The target was a CdiI immunity protein domain-containing protein from Methylocystis sp., possibly just one domain of it. The site spanned several helices and loops, combining aromatic and aliphatic side chains with polar groups and exposed backbone.

Target sequence: MPAPKPTPEFKSIVGVFCPYADEVYSSAEEMVDAGWQTLLESQLETAKAYIEELVSGKYSEEELRDVWRASNANVSPFRGAEGSCTEFLEFIRSRYDKFERSWESDE

Starting 72-residue minibinder: ESAVSRFIKYLIEQAPFNDDEEFFIRQVAAIIFRLSRKRRGFNFESLKEIIESSGSSFSERIIKELEELFSR

Backbone model:
């Protein structure tokens, strides 16, 4: 059964995966955190819930790769047999608990 | 031209998701602002120049949002 189509919130997060990003961000953590930081506070739970559904165990690796291809990400950090889209989505989810959220309240 | 400048121009050239222009403008401005906070030599005027050089119809609105972020 196909995974749910990417939401606007998910597309916003993965939009940072584009040309030049690896020259701008020093780590995958920084890049993923920048993606989370594109969302309004009111949108964060929706994005978290969507990613949790994707990594729930209901969907195959190929179904999740279809979601990534249907998003607006311009690069796939898990391309090839050695990478896992599932594991990368889990990594993205894990940064929800860790990214800096003070983009509008603290200069 | 720096990698940051190329990255910013690339982001500005993307189409708004689902025609949500306000979300797009806020997203791009937030990314640019966060990059400027981590780097020397990127003040509002230098970022404005980069954004204006993109030629995007959204440039003025992105600059306005960015200016508000710098003023906080």
């Amino acid at each position: 059964m196909p995974a749910p189509k990417p939401t606007p919130e998910f597309k916003s997060i993965v939009g940072v995966f584009c040309p030049y990003a690896d020259e701008v961000y020093s780590s995958a953590e920084e890049m993923v955190d920048a993606g989370w930081q594109t969302l309004l506070e009111s949108q964060l739970e929706t994005a978290k819930a969507y990613i949790e559904e994707l990594v729930s165990g209901k969907y195959s690796e190929e179904e999740l790769r279809d979601v990534w291809r249907a998003s607006n990400a311009n690069v796939s950090p898990f391309r090839g047999a050695e990478g896992s889209c599932t594991e990368f989505l889990e990594f993205i989810r894990s940064r929800y608990d860790k990214f800096e959220r003070s983009w509008e309240s603290d200069e | 031209e720096s990698a940051v400048s190329r990255f910013i121009k690339y982001l500005i050239e993307q189409a708004p998701f689902n025609d949500d222009e306000e979300f797009f403008i806020r997203q791009v401005a937030a990314i640019i602002f966060r990059l400027s906070r981590k780097r020397r030599g990127f003040n509002f005027e230098s970022l404005k120049e980069i954004i204006e050089s993109s030629g995007s119809s959204f440039s003025e609105r992105i600059i306005k949002e960015l200016e508000e972020l710098f003023s906080r």

All structures and outcomes here came from computation, and no affinity was measured. Each candidate was built from and compared with the best design so far, called the template. Mutated positions belong to the binder, and the residues they touch belong to the target.

The first candidate, L69R/R72H, changed Leu69 and Arg72, neither of which had a steady target contact. Predicted affinity was about the same, and the starting design remained the template. Arg69 only grazed Glu104 and His72 only grazed Glu107, probably too lightly to matter.

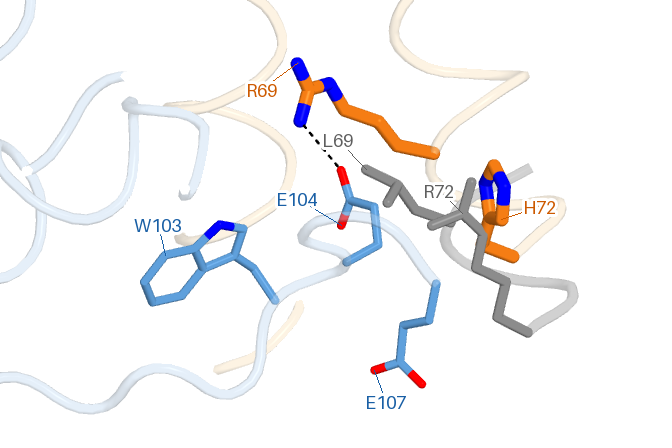
L69R/R72H near target Trp103, Glu104 and Glu107, with old side chains gray, new ones orange and target residues blue. Each close-up shows one of several predicted models, with close polar atoms joined by dashes; the description keeps to bonds found in a majority of the models.

F17W/L35R replaced Phe17, which lay against Lys11 and Asn72, and Leu35, which lay against Val24 and Tyr25. This candidate underperformed in silico and was dropped. It could not be placed reliably on the target. A charge beside hydrophobic Val24 or the larger ring at 17 might have been responsible.

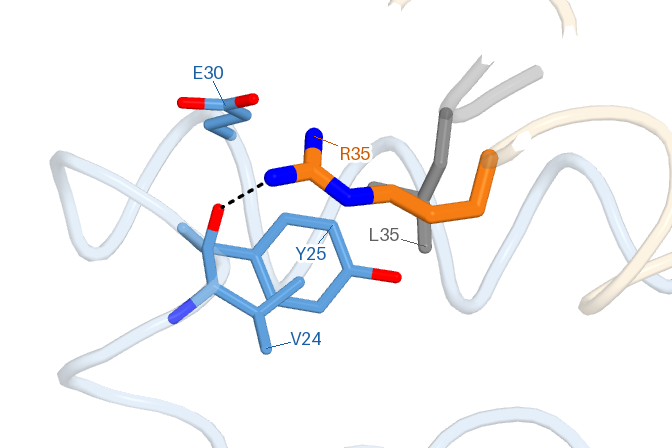
L35R with target Val24, Tyr25 and Glu30.

In Q27S/R72Q, the interface residue was Gln27, which touched Ser12 and hydrogen-bonded to its backbone. The ranking hardly moved, so the template stayed. Ser27 still hydrogen-bonded to Ser12, perhaps an adequate substitute, while Gln72 brushed Ser105 and binder Arg37 reached Trp103.

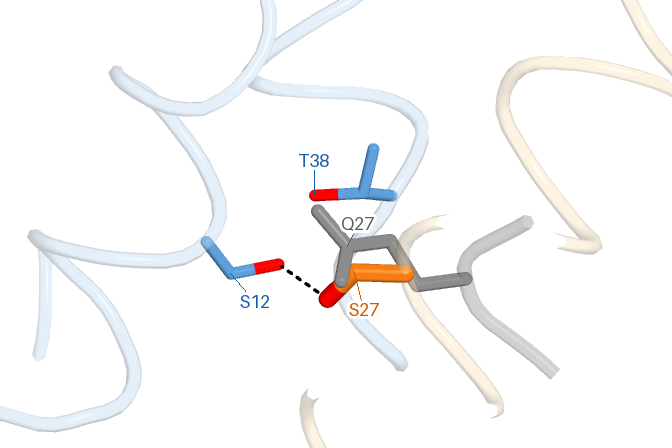
Q27S with target Ser12 and Thr38.

R6N/F17M altered Arg6, which rested on Tyr20, along with Phe17, the partner of Lys11 and Asn72. Predicted binding held level, and neither mutation was kept. Asn6 retained Tyr20 and Met17 retained only Asn72, suggesting that the ring's contact with Lys11 was dispensable.

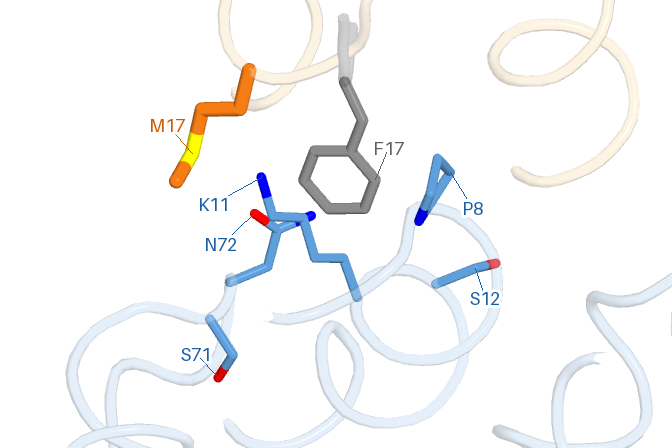
F17M near target Lys11, Ser12 and Asn72.

Q27N shortened the glutamine that bonded to Ser12 by one methylene. Predicted affinity was essentially unchanged, as was the template. Asn27 hydrogen-bonded to Ser12 and touched Thr38, so one small polar group apparently served as well as another.

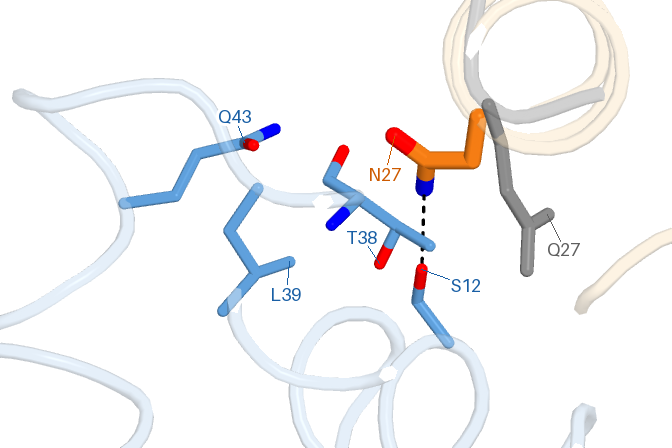
Q27N with target Ser12 and Thr38.

R6E reversed the charge of the arginine lying on Tyr20. The candidate ranked alongside the template and did not replace it. Glu6 also lay on Tyr20, implying that this contact depended little on charge.

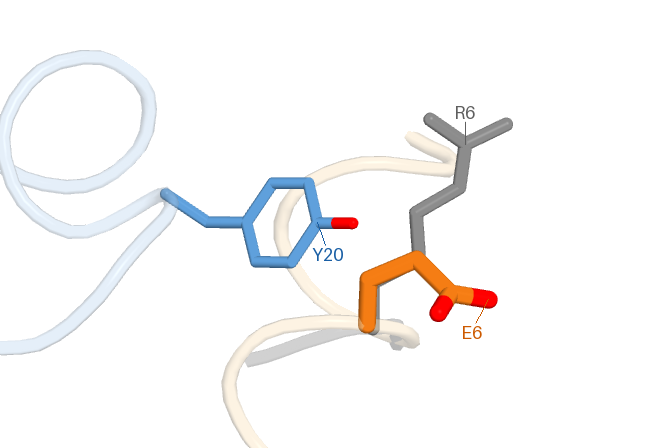
R6E with target Tyr20.

Y10I/R72L exchanged the noncontacting Arg72 and Tyr10, which covered Cys18, Pro19, Tyr20 and Asn74 and hydrogen-bonded to the last. No clear change in predicted affinity followed, and the template stood. Ile10 kept the first three partners, and Leu72 found none. The tyrosine's bond to Asn74 therefore seemed optional.

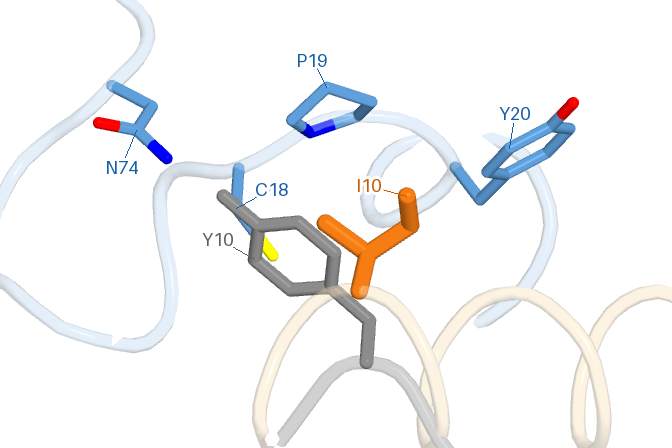
Y10I with target Cys18, Pro19, Tyr20 and Asn74.

L35I/K38F changed Leu35, seated on Val24 and Tyr25, and Lys38, which scarcely reached Glu30. It performed comparably in silico and was not adopted. Ile35 held only Val24, and Phe38 skimmed Gln37. Keeping a hydrophobic group against Val24 may have sufficed.

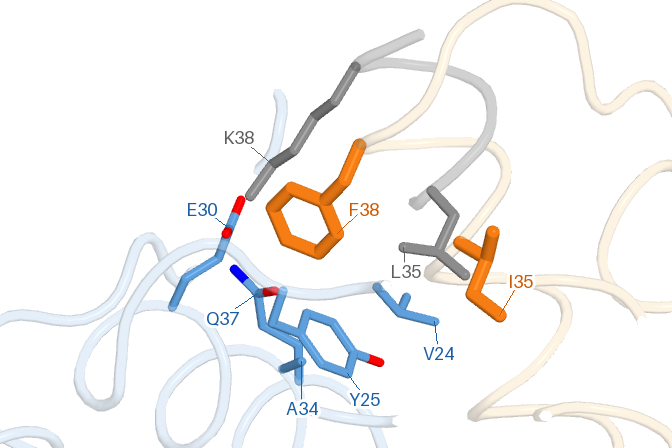
L35I/K38F near target Val24, Tyr25, Glu30 and Gln37.

Y10H/F17K replaced two aromatics, Tyr10 on Cys18, Pro19, Tyr20 and Asn74, and Phe17 on Lys11 and Asn72. Predicted affinity increased, and this candidate became the template. His10 kept all its predecessor's partners but Asn74, Lys17 touched Asn72, and binder Gln14 gained a hydrogen bond to the Gly15 backbone. That bond may have helped, but neither mutation was tested alone.

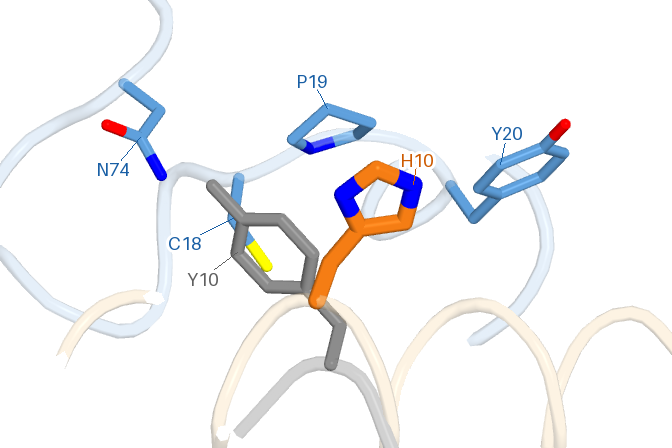
Y10H with target Cys18, Pro19, Tyr20 and Asn74.

F7M/I31M put methionine in place of Phe7, which spanned Cys18, Tyr20, Ala21, Val24 and Tyr25, and Ile31, which touched Val16 and Thr38. The pair was predicted to bind more weakly and was discarded. Met31 kept both partners, whereas Met7 traded Tyr20 for Val16. Binder His10 moved from Tyr20 to Asn74, and Gln14 lost its Gly15 bond, hinting that the ring had helped seat helix 1.

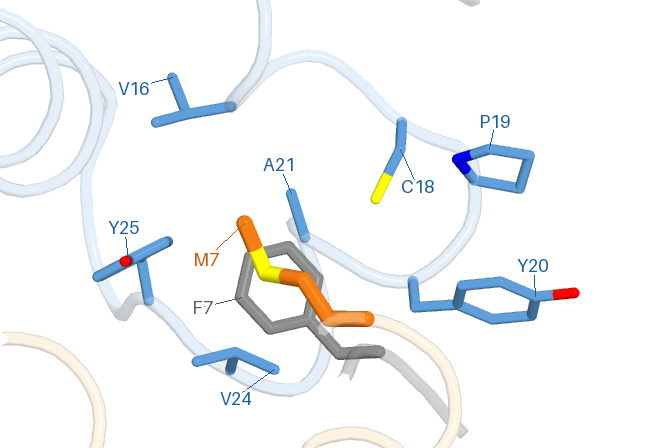
F7M with target Val16, Cys18, Tyr20, Ala21, Val24 and Tyr25.

R6W/N18S changed Arg6, on Tyr20, and Asn18, a loop residue without a steady partner. It ranked far worse and was set aside. No dependable pose emerged, so contacts could not explain the loss. Crowding by tryptophan and a disturbed binder loop were both possible.

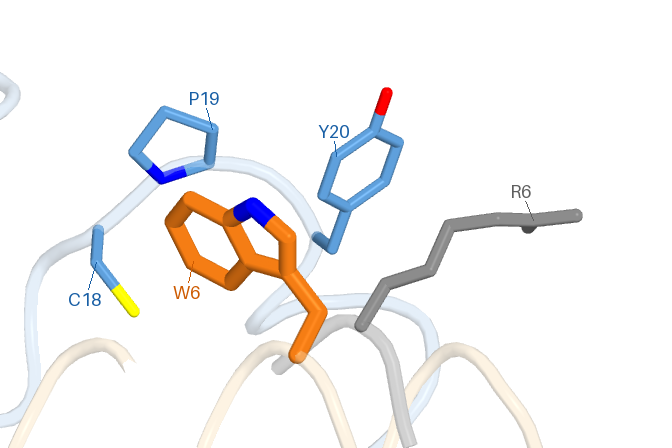
R6W near target Cys18, Pro19 and Tyr20.

L11M substituted an unbranched side chain for the leucine packed against Cys18. Predicted affinity was lower, so Leu11 stayed. Met11 made only glancing contact with Cys18, and binder Gln14 lost its Gly15 bond. The branched leucine probably filled this spot better.

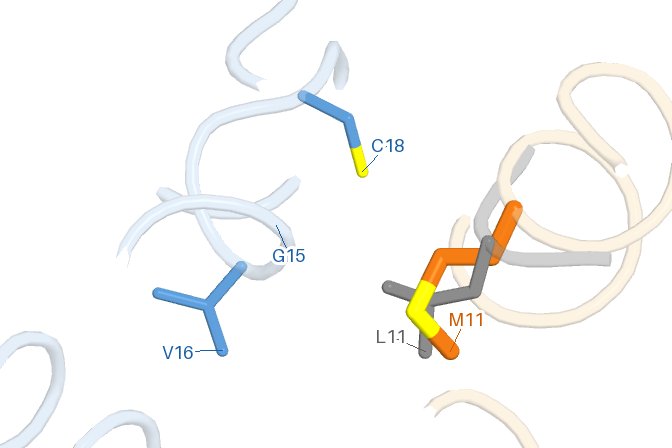
L11M with target Gly15, Val16 and Cys18.

R6N/F7L altered Arg6, beside Tyr20, and Phe7, with its five partners from Cys18 to Tyr25. The candidate underperformed the template in silico and was rejected. Asn6 kept Tyr20, but Leu7 reached only Tyr20 and Val24, and the Gly15 bond disappeared. Since Asn6 had appeared in a neutral candidate, the lost ring was the likelier cause.

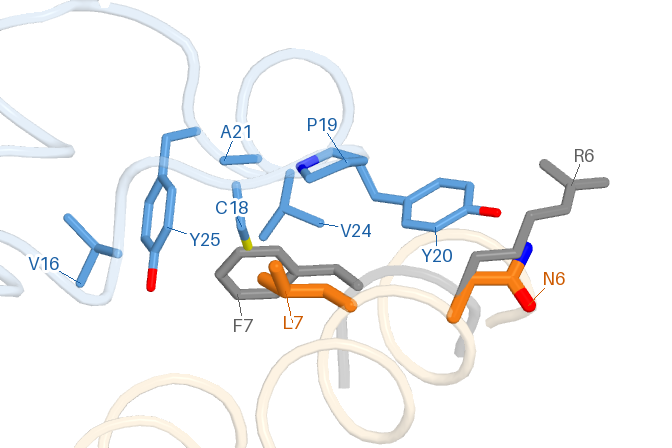
R6N/F7L near target Cys18, Tyr20, Ala21, Val24 and Tyr25.

R26K/R39A replaced Arg26, which leaned on Leu40, and Arg39, which hydrogen-bonded to the Val24 backbone. Predicted affinity decreased, and both arginines were retained. Neither new residue held a steady contact, and the binder shifted, parting its Phe7 from Tyr20 and its Leu11 from Cys18. One or both arginines may have steadied the pose.

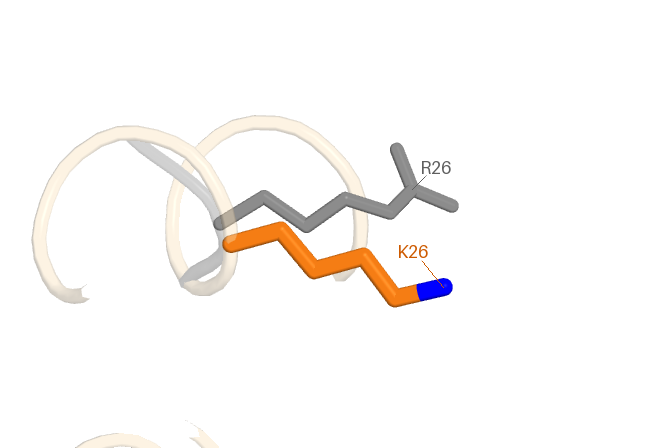
R26K, with the old binder laid onto the new pose and no target residue close enough to be drawn.

Q27Y introduced an aromatic ring where Gln27 touched Ser12 and Thr38 and bonded to the Ser12 backbone. It was predicted to bind far more tightly and became the template. Tyr27 packed against Ser12, Gly15 and Thr38 and hydrogen-bonded to Asn72, while binder Phe7 gained Val16. Glycine has no side chain, which likely left room for a flat ring whose hydroxyl could reach Asn72.

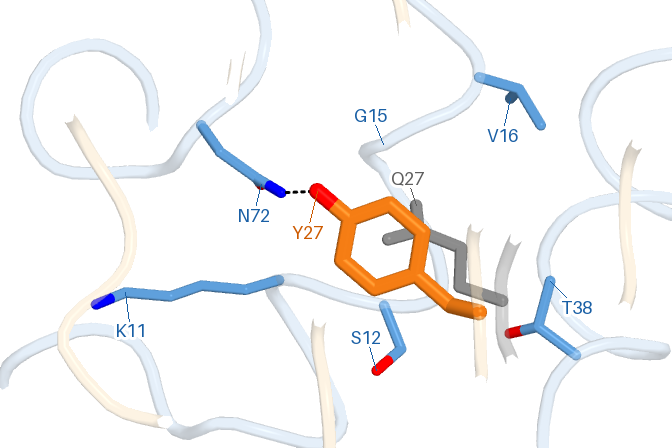
Q27Y with target Ser12, Gly15, Thr38 and Asn72.

F7M, now alone, replaced a phenylalanine touching Val16, Cys18, Tyr20, Ala21, Val24 and Tyr25. Predicted affinity fell sharply, and Phe7 stayed. Met7 missed Val16 and Tyr20, and binder Gln14 came away from Gly15. A flexible chain apparently could not reproduce the ring's broad, rigid surface.

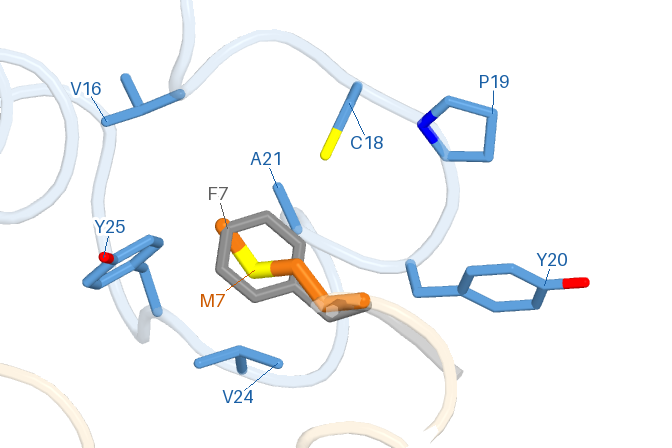
F7M with target Val16, Cys18, Tyr20, Ala21, Val24 and Tyr25.

Y27L exchanged the tyrosine lying over Ser12, Gly15 and Thr38 and bonded to Asn72. This candidate ranked much worse and was not kept. Leu27 held Ser12 and Thr38 but lost Gly15 and Asn72, despite a new salt bridge elsewhere between binder Arg6 and target Glu23. Hydrophobicity alone seemed insufficient, though the roles of ring and hydroxyl were not separated.

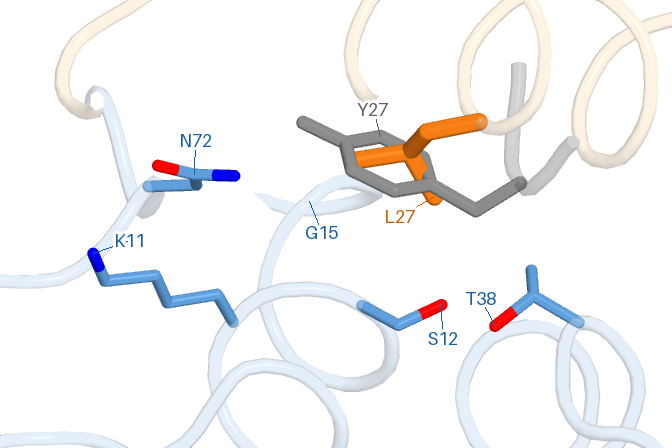
Y27L with target Ser12, Gly15, Thr38 and Asn72.

R6K/F7M changed Arg6, on Tyr20, and Phe7, on the patch from Val16 to Tyr25. Its predicted affinity was far lower, leaving the template in place. Lys6 kept Tyr20, Met7 again missed Val16 and Tyr20, and binder Gln14 lost its bonds to the Gly15 and Asn72 backbones. F7M alone had caused a large drop, so it could account for this one.

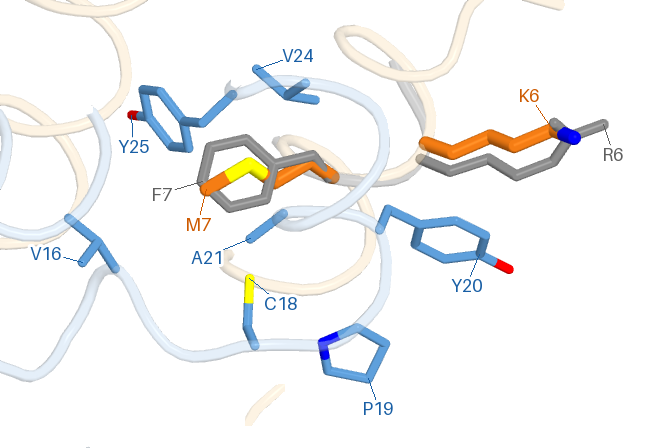
R6K/F7M near target Val16, Cys18, Tyr20, Val24 and Tyr25.

F7L/F23W shrank Phe7, with its six partners, and enlarged Phe23, which touched Pro8, Glu9 and Gln43. It underperformed by a wide margin in silico and was discarded. Leu7 reached only Cys18 and Val24, Trp23 lay on Pro8 and Ser12, and binder Gln14 lost both backbone bonds. The result fitted a need for the ring at 7, although Trp23 may have contributed.

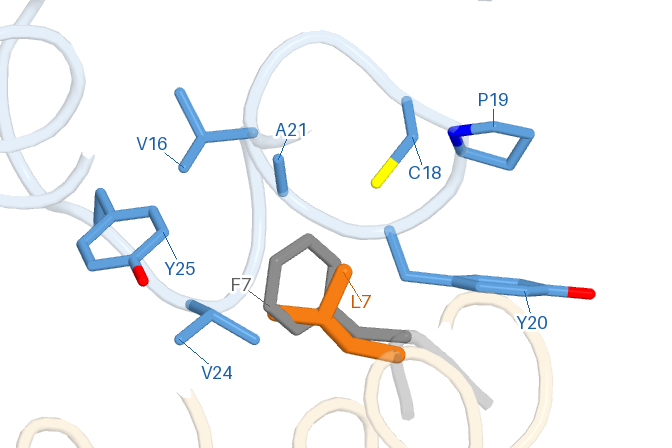
F7L with target Val16, Cys18, Tyr20, Ala21, Val24 and Tyr25.

The best design overall carried Y10H/F17K/Q27Y. It ranked far better than the start, and its interface was predicted with confidence.

Final sequence: ESAVSRFIKHLIEQAPKNDDEEFFIRYVAAIIFRLSRKRRGFNFESLKEIIESSGSSFSERIIKELEELFSR

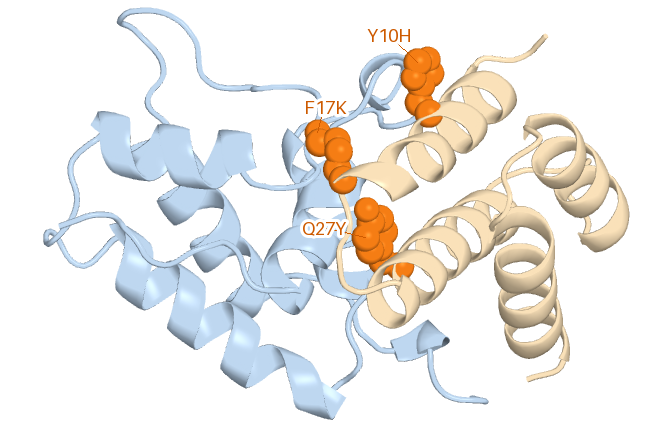
The final complex, with the target pale blue, the binder pale orange and the Y10H/F17K/Q27Y side chains as orange spheres.

Above all, the predictions favored two aromatic anchors on the binder. Phe7 covered the target patch of Val16, Cys18, Tyr20, Ala21, Val24 and Tyr25, and every candidate with methionine or leucine there ranked worse. Tyr27 lay over Gly15 and bonded to Asn72, a combination that smaller polar residues and leucine did not supply.

Around these anchors, the models favored a branched Leu11 against Cys18 and a polar Gln14 bonded to the Gly15 and Asn72 backbones, although position 14 was never mutated. His10 and Lys17 were favored as a pair, with histidine on Cys18, Pro19 and Tyr20, and lysine ultimately bonded to Asn74 and the Ala73 backbone. Hydrophobic Ile31 and Leu35 covered Val16 and Val24 respectively, flanked by Arg26 on Leu40 and Arg39 at the Val24 backbone.

Binder position 6 tolerated a charge reversal, and changes at 69 and 72 offered little. The predictions argued against removing either aromatic anchor, placing methionine at 11 or replacing both flanking arginines together, and against the combinations F17W/L35R and R6W/N18S.